# A nanobody against a HicA family toxin

The surface covered by this nanobody combines a patch of β-strands, the loops joining them and one side of a neighbouring helix. It belongs to a type II toxin-antitoxin system HicA family toxin from Mucilaginibacter, and the sequence may represent a single domain. All structures and binding effects described here are computed, not measured.

Target sequence: MLTLTTHTLEKLEMLLKTSGYRVRYEKGNFKTGACLLQSSKMIVVNKFSNLESRIQSLVELLRELEIDHKQLDEKQIAFLHQLKQTNLQL

Starting nanobody: QVQLQESGGGLVQAGGSLRLSCAASGRTSSILLMGWFRKAPGKEREFVAAIFEDSGGTYYADSVKGRFAFSRDNAKNTVYLQMNSLKPEDTAVYYCVALAASPLRYNRLDRADYWGQGTQVTVSS

The predicted pose of the binder on its target:
């Protein structure tokens, strides 16, 4: 069960950062919460999106990415598995 | 439909400069961001640079940061990639790309909707 809180967003950002991704916030007209610049491992999040949209965007992105577990601790690995098994209510 | 036409490629010695141009035509109002990718023989396609159309924010691959500058000429509906201090490793076909806004929760520039034909950049040692 995934709560839609700032703590959850911080955990998602940390999981991405530990996996070698950089997370940046950008003002823009894009309707979605995130854009992946794949080969640079850079994720640009829409600065105008709300907390729930940011969480949902990063969860969907993490489900698609092939994350290397070598750098992750046990709590982060468990969190990643939770994300891949959880359906978010929209 | 959006069509992209690159120009400005060529042969240059290491340490030299080139400026690539990408002219966009068609229904360009839906474009979220534009970018450049490059493909060298035996390598996977590589992100080079992106510019977000609304904010003008620019982003670069680490391998080109500080050497390449991405800019836009709104009057000509054209973006430019100024490539300075070129190295043999920069040899590749450079593709202009445009990503339209999508209802998906995230977008990927490597899955951009529109790709140019490519322009060859060759950097001799």
């Amino acid at each position: 069960m995934l709560t839609l809180t700032t703590h959850t967003l911080e955990k998602l950002e940390m999981l991405l950062k530990t996996s070698g991704y950089r997370v940046r916030y950008e003002k823009g007209n894009f309707k979605t919460g995130a854009c992946l610049l794949q080969s640079s491992k850079m994720i640009v999040v829409n600065k105008f999106s709300n907390l729930e949209s940011r969480i949902q965007s990063l969860v969907e992105l993490l489900r698609e990415l092939e994350i290397d577990h070598k750098q992750l601790d046990e709590k982060q690995i468990a969190f990643l598995h939770q994300l891949k098994q959880t359906n978010l209510q929209l | 439909q959006v069509q992209l036409q690159e120009s400005g490629g060529g042969l240059v010695q290491a340490g030299g400069s080139l400026r690539l141009s990408c002219a966009a035509s068609g229904r360009t109002s839906s474009i979220l961001l534009m970018g450049w990718f490059r493909k060298a023989p035996g390598k996977e396609r590589e992100f080079v640079a992106a510019i977000f159309e609304d904010s003008g924010g620019t982003y670069y691959a680490d391998s080109v940061k500080g050497r390449f500058a991405f800019s836009r000429d709104n009057a000509k509906n054209t973006v430019y990639l100024q490539m300075n201090s070129l190295k043999p490793e920069d040899t590749a076909v450079y593709y202009c790309v445009a990503l339209a806004a999508s209802p998906l929760r995230y977008n990927r520039l490597d899955r951009a909707d529109y790709w140019g034909q490519g322009t060859q950049v060759t950097v001799s040692s």

Residues are numbered sequentially along each chain, without an antibody numbering scheme. At the outset, the binder's CDR2 rests around target E26, F30 and V44, while CDR3 pairs with the backbone of target G33 to L36 and reaches the helix at E60 and E64. Mutations are always in the binder. Each variant is built on and compared with the reference, the best design up to that point.

## L99F

L99, in CDR3, only grazes target C35. With phenylalanine here, computed binding goes down. The variant has no reliable pose, so crowding by the ring is only a possible explanation.

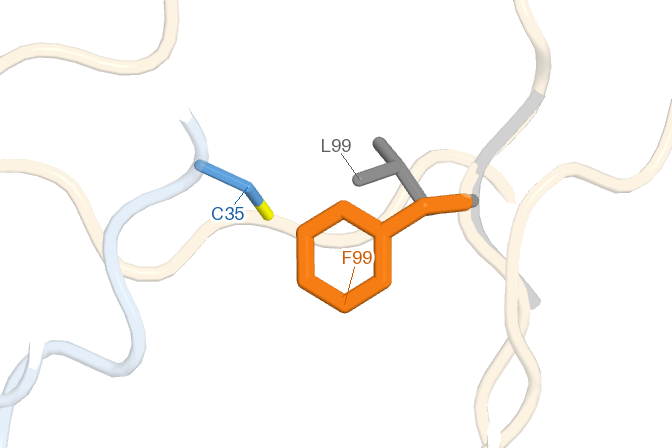
L99F is overlaid on the earlier pose near target C35, with the old side chain gray, the new one orange and target residues blue. The close-ups each come from a single predicted structure, whose polar contacts are dashed; the text counts only contacts that most of the models share.

## L32P and F52Y

L32 in CDR1 and F52 in CDR2 both lie against target F30, and F52 also touches E26 and V44. The pair of mutations sends computed binding down and leaves the pose uncertain. Proline restricts the backbone and tyrosine adds a polar hydroxyl; either could disturb this largely hydrophobic cluster.

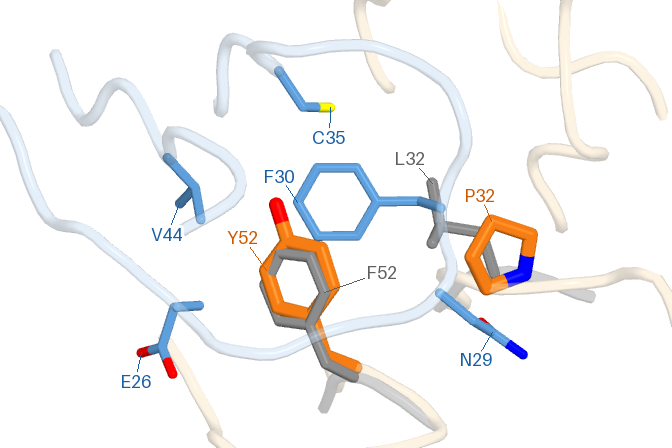
F52Y and L32P are shown with target E26, F30 and V44.

## D54G, Y106F and D110E

Binder D54 contacts target G28 and N29, and binder D110 contacts Q38. Binder Y106 lies on A34, E60, L61 and E64, hydrogen bonding to the last. Computed binding goes down. With separate sites altered and no dependable pose, the cause cannot be assigned.

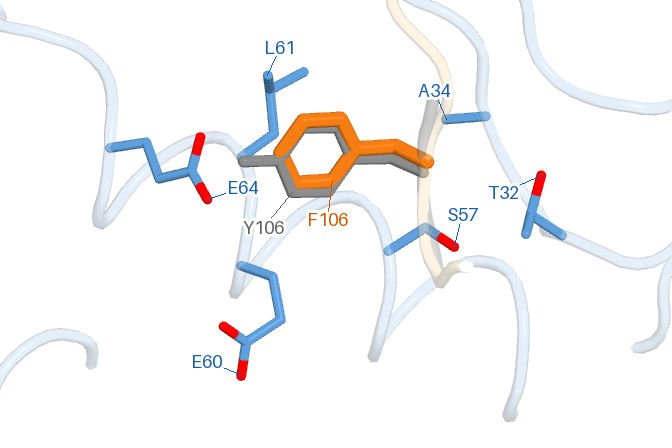
Y106F is shown with target A34, E60, L61 and E64.

## G57S and P103S

G57 in CDR2 brushes target E26, while P103 in CDR3 makes no lasting contact. Computed binding is essentially unchanged. The new binder S57 hydrogen bonds to E26 and packs against it, but binder Y59 loses its packing there, so the exchange may cancel out. S103 merely skims target K31. Neither mutation is kept.

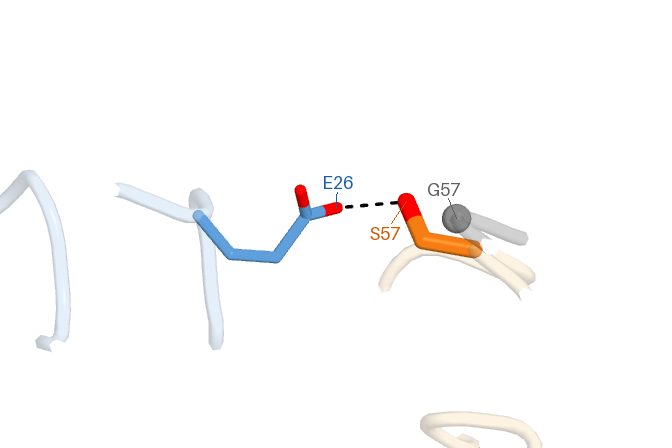
G57S is shown beside target E26.

## Y59H and L99Y

Y59 in CDR2 spans target R24, E26, L37, M42 and V44 and hydrogen bonds to E26; binder L99 just reaches C35. In this variant computed binding goes down, and no clear pose emerges. Histidine may cover the strands less well than tyrosine, although an aromatic ring at 99 was already unfavorable alone.

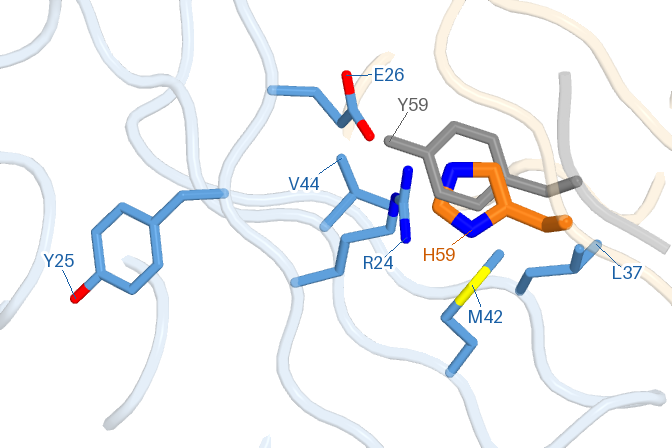
Y59H is shown with target R24, E26, L37, M42 and V44.

## L109G

L109 in CDR3 makes a main-chain hydrogen bond with target L36 and rests its side chain on L37. Glycine sends computed binding down sharply, with no trustworthy pose. It probably both removes hydrophobic packing and loosens the backbone that pairs with the target strand.

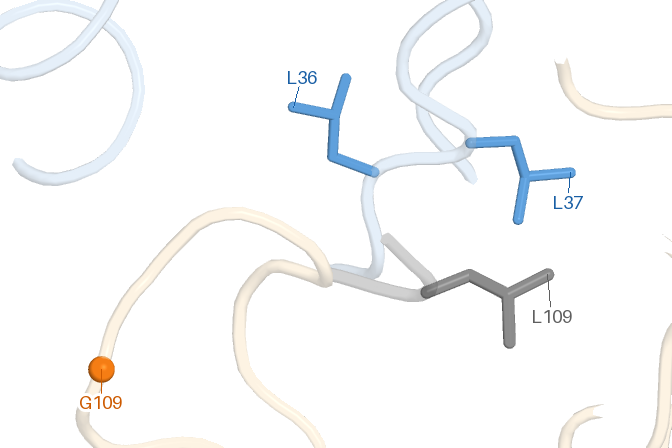
L109G is overlaid on the earlier pose with target L36 and L37.

## L99F, L104H and Y106F

Binder L99 and L104 lightly touch target C35 and T32, respectively, while Y106 lies against A34 and the helix. Computed binding goes down, and the pose is unresolved. L99F alone had the same effect, so little can be learned about the other mutations.

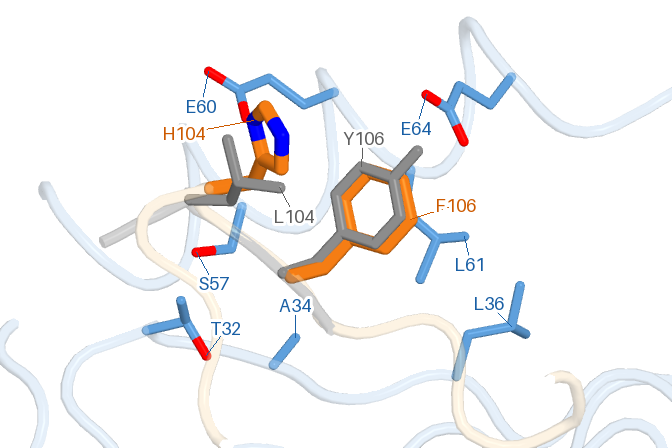
Y106F and L104H are shown with target T32, A34, L61 and E64.

## P103N, R105L and D110N

Binder P103 has no regular partner, and D110 touches target Q38. Binder R105 pairs with the backbone of G33, hydrogen bonds to Q56 and S57, and packs along the helix as far as E60. Together these mutations take computed binding down. Leucine may suit that polar surface poorly, but no reliable pose supports the idea.

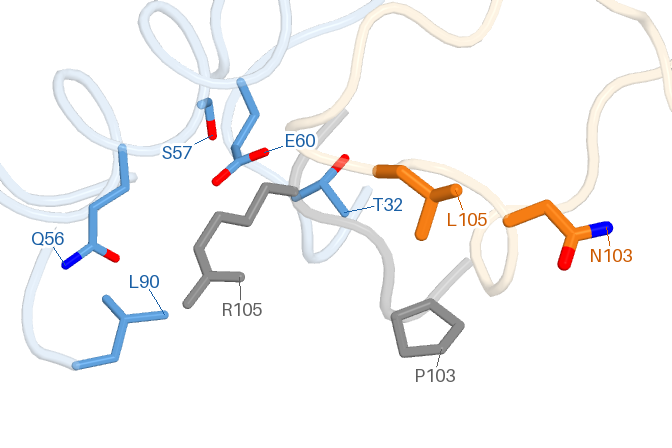
R105L and P103N are overlaid on the earlier pose near target T32, Q56, S57 and E60.

## R105S

Here the arginine contacting target G33, Q56, S57 and E60 is replaced on its own. Computed binding holds steady. Serine loses the G33 pairing but still touches Q56, retains the backbone hydrogen bond involving S57 and adds a hydrogen bond to E60. A long, positive side chain thus seems dispensable. The reference stays as it is.

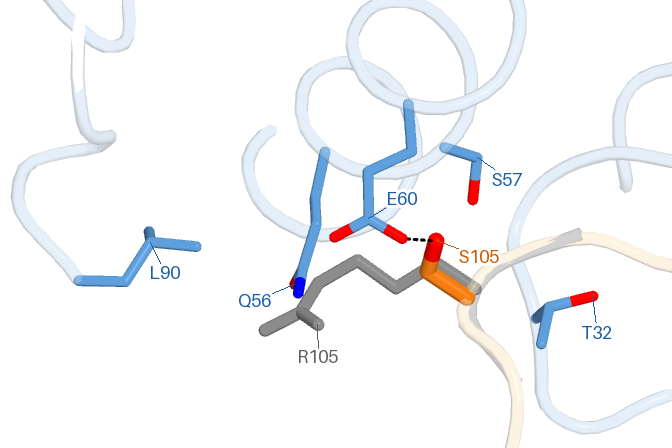
R105S is shown with target Q56, S57 and E60.

## F52H

Binder F52 sits among target E26, F30 and V44. On changing it to histidine, computed binding goes down and the pose becomes doubtful. The smaller, more polar ring is presumably a poorer partner for F30 and V44.

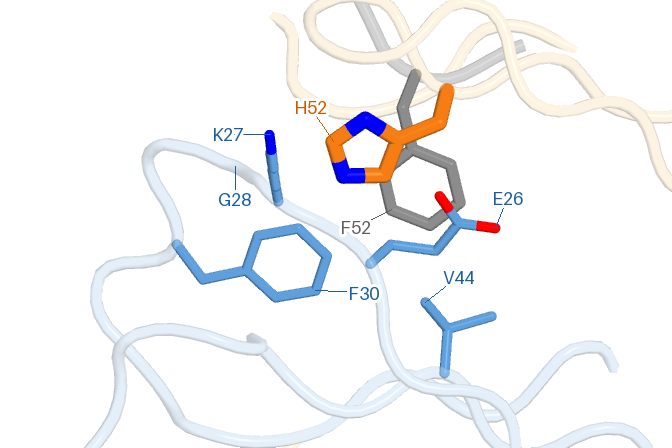
F52H is shown with target E26, F30 and V44.

## S55D and R111Y

S55 in CDR2 hydrogen bonds to target E26, and R111 in CDR3 forms a salt bridge with target E64. Computed binding goes down steeply, without a credible pose. Both mutations make the binder more negative near a target glutamate, which plausibly hurts, though their shares are unknown.

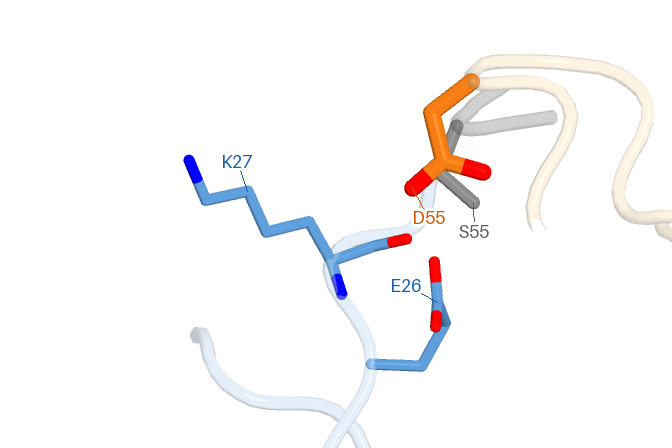
S55D is overlaid on the earlier pose with target E26 and K27.

## R105S and N107Q

Binder R105 contacts target G33 and the helix. Binder N107 hydrogen bonds to T32, touches C35 and pairs with the backbone of A34 and L36. Computed binding goes up, and this variant becomes the reference.

Q107 keeps the backbone pairing but loses the T32 and C35 contacts, while S105 stays against target S57 and E60. Elsewhere, binder A101 now touches K31 and L104 gains a backbone hydrogen bond to T32, although R108 loses its bond to Q38. Since R105S alone was neutral, the gain likely involves glutamine, perhaps working with the serine to reseat CDR3.

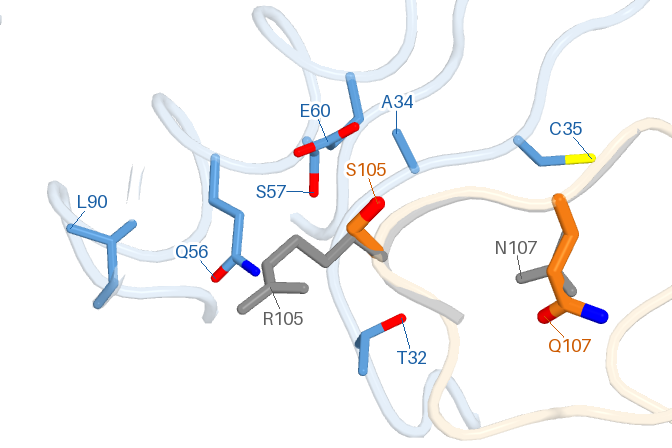
R105S and N107Q are shown with target T32, A34, C35, S57 and E60.

## D54E and S102G

In the new reference, binder D54 rests on target G28, and S102 grazes K31 and T32. Computed binding goes down with these mutations. E54 still touches G28, but G102 has no stable contact. Despite some gains elsewhere, the A101 and L104 contacts just acquired disappear, as does the bond from binder S55 to the target K27 backbone. Glycine may leave CDR3 too flexible, though it is not tested alone.

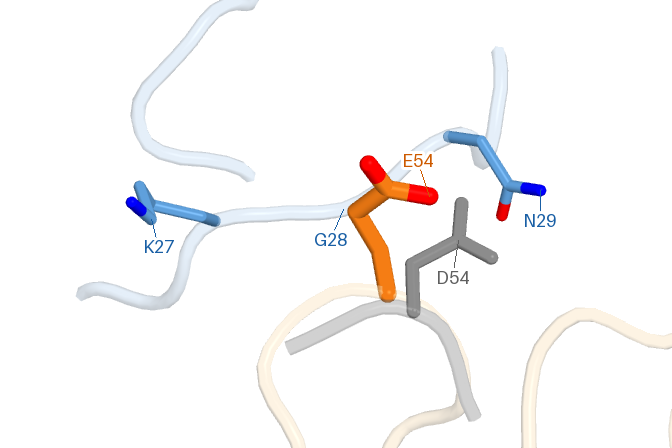
D54E is shown with target K27, G28 and N29.

## A101N

A101 in CDR3 packs against target K31. With asparagine, computed binding goes up, and the mutation is carried forward. N101 keeps that packing and hydrogen bonds to the backbone of target N29 and K31. Binder S102 and L104 also pair with the backbone of T32 and G33, while binder L32 and S55 lose contacts with N29 and K27. The amide appears to anchor CDR3 on exposed peptide groups in the target loop, which alanine's methyl cannot hydrogen bond to.

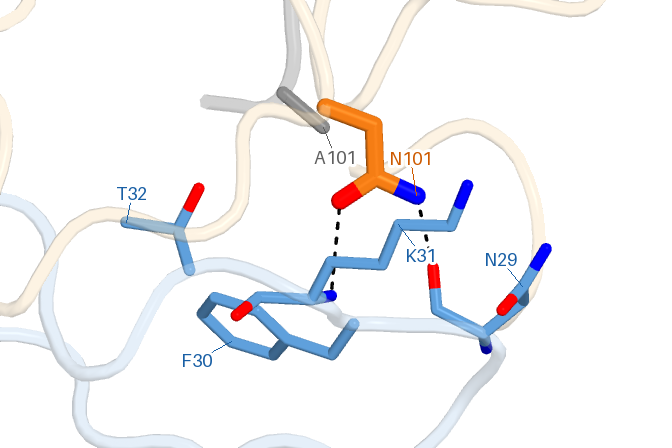
A101N is shown with target N29, F30, K31 and T32.

## P103R

Binder P103 makes only glancing contact with target K31. Arginine drives computed binding down by a large margin. R103 finds no steady partner, and its neighbours lose hydrogen bonds: N101 to target N29, S102 to T32 and L104 to G33. New contacts from binder D54 and S105 evidently do not compensate. Arginine seems to unsettle the loop, so even a residue that hardly meets the target can matter.

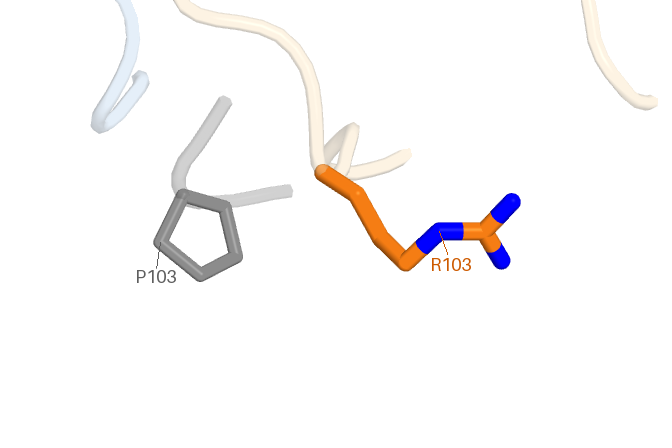
P103R is shown with the old binder overlaid on the new pose and no target residue close enough to draw.

## L32F, F52Y and S102D

Binder L32 touches target F30; F52 touches E26, F30, C35 and V44; and S102 makes backbone hydrogen bonds with T32. Computed binding goes down markedly. F32 still meets F30, but Y52 loses C35, D102 only brushes the target loop, and binder N101 loses its bond to N29. Weaker loop pairing is a likely contributor, though no mutation is isolated.

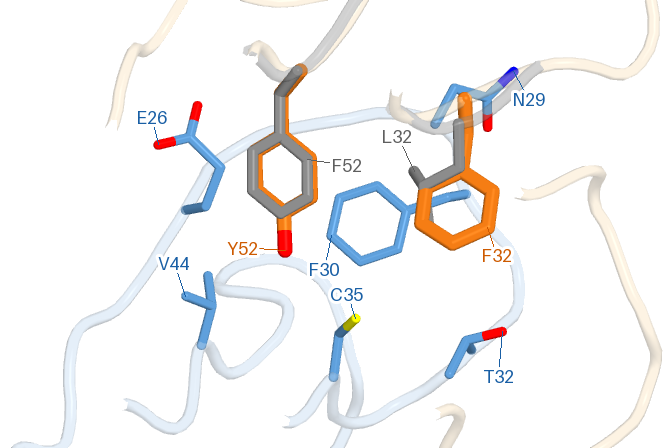
F52Y and L32F are shown with target E26, F30, C35 and V44.

## S102Q and P103R

Binder S102 is hydrogen bonded to target T32, and P103 skims K31. The result is a large step down in computed binding. Q102 has no steady contact and R103 hardly reaches T32. Binder L104 and S105 lose backbone pairing with G33 and A34, and binder K65 comes near the like-charged target R22. P103R alone could account for the loss.

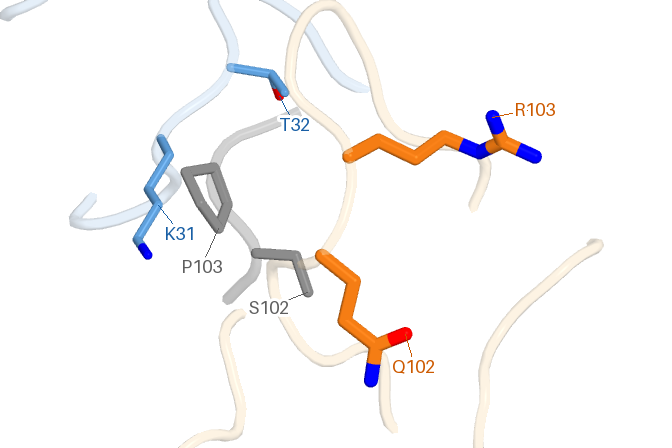
S102Q and P103R are shown with target K31 and T32.

## L32I, F52W and L104V

Binder L32 and F52 share target F30, with F52 also on E26, C35 and V44, while L104 pairs with the G33 backbone. Computed binding goes down a long way. All the replacements keep their partners, and binder S105 even gains a bond to G33, so the contacts do not explain this result.

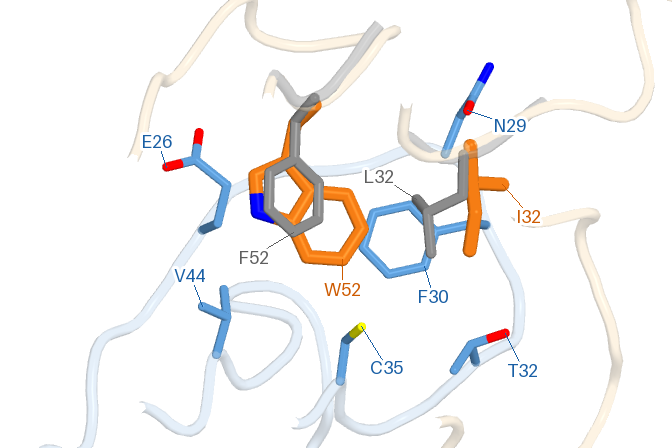
F52W and L32I are shown with target E26, F30, C35 and V44.

## A100M, S102R and Y106W

Binder A100 grazes target T32, and S102 bonds to it through the backbone. Binder Y106 covers A34, E60, L61 and E64 and hydrogen bonds to E64. Computed binding goes up, and all these mutations are kept.

M100 remains peripheral, R102 preserves the T32 bonds, and binder S105 gains backbone pairing with G33. W106 covers the same residues without the E64 hydrogen bond. Its larger ring may fit better between strand and helix, but no single mutation can be credited.

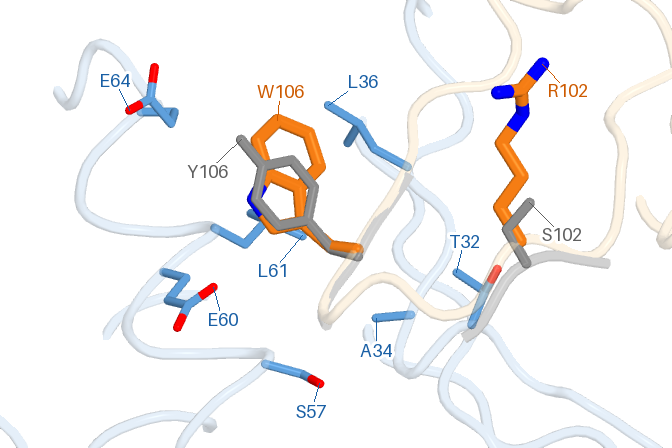
Y106W and S102R are shown with target T32, A34, E60, L61 and E64.

## The resulting design

This last variant is the best overall, with a confidently modelled interface and computed binding far above the start. It carries A100M, A101N, S102R, R105S, Y106W and N107Q, all in CDR3.

Final nanobody: QVQLQESGGGLVQAGGSLRLSCAASGRTSSILLMGWFRKAPGKEREFVAAIFEDSGGTYYADSVKGRFAFSRDNAKNTVYLQMNSLKPEDTAVYYCVALMNRPLSWQRLDRADYWGQGTQVTVSS

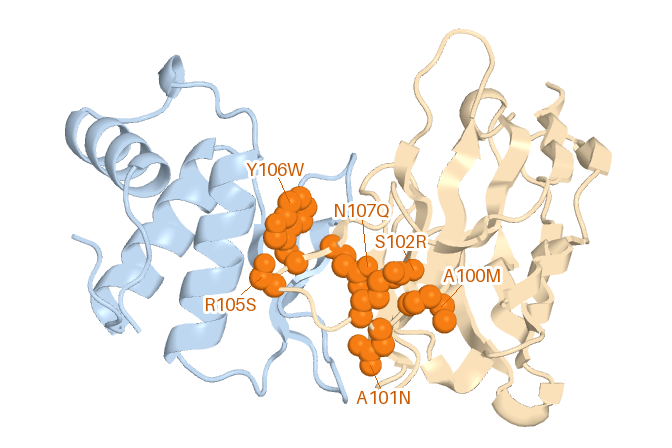
The final complex shows the target in pale blue, the binder in pale orange and side chains that differ from the start as orange spheres.

## What the target asks of a binder

The predictions favor a CDR3 that follows the target backbone from N29 to L36. Binder 102, 104, 105, 107 and 109 supply main-chain hydrogen bonds, and asparagine at 101 adds an anchor in the target loop. Glutamine suits 107 when accompanied by serine at 105, a small polar residue that reaches target E60. A large aromatic at 106 covers target A34 and L61, and leucine at 109 covers L37.

On the neighbouring strands and loop, the models favor keeping binder L32 and F52 against target F30, Y59 across L37, M42 and V44, and hydroxyls at 55 and 59 for target E26. In the framework, F47 also meets target L37, and D62 forms a salt bridge with R22, though neither was varied.

The clearest predicted liabilities, each tested alone, are glycine at 109, arginine at 103, histidine at 52 and phenylalanine at 99. Combined mutations also caution against other aromatic replacements at 52 and against making the binder more negative near target E26 and E64.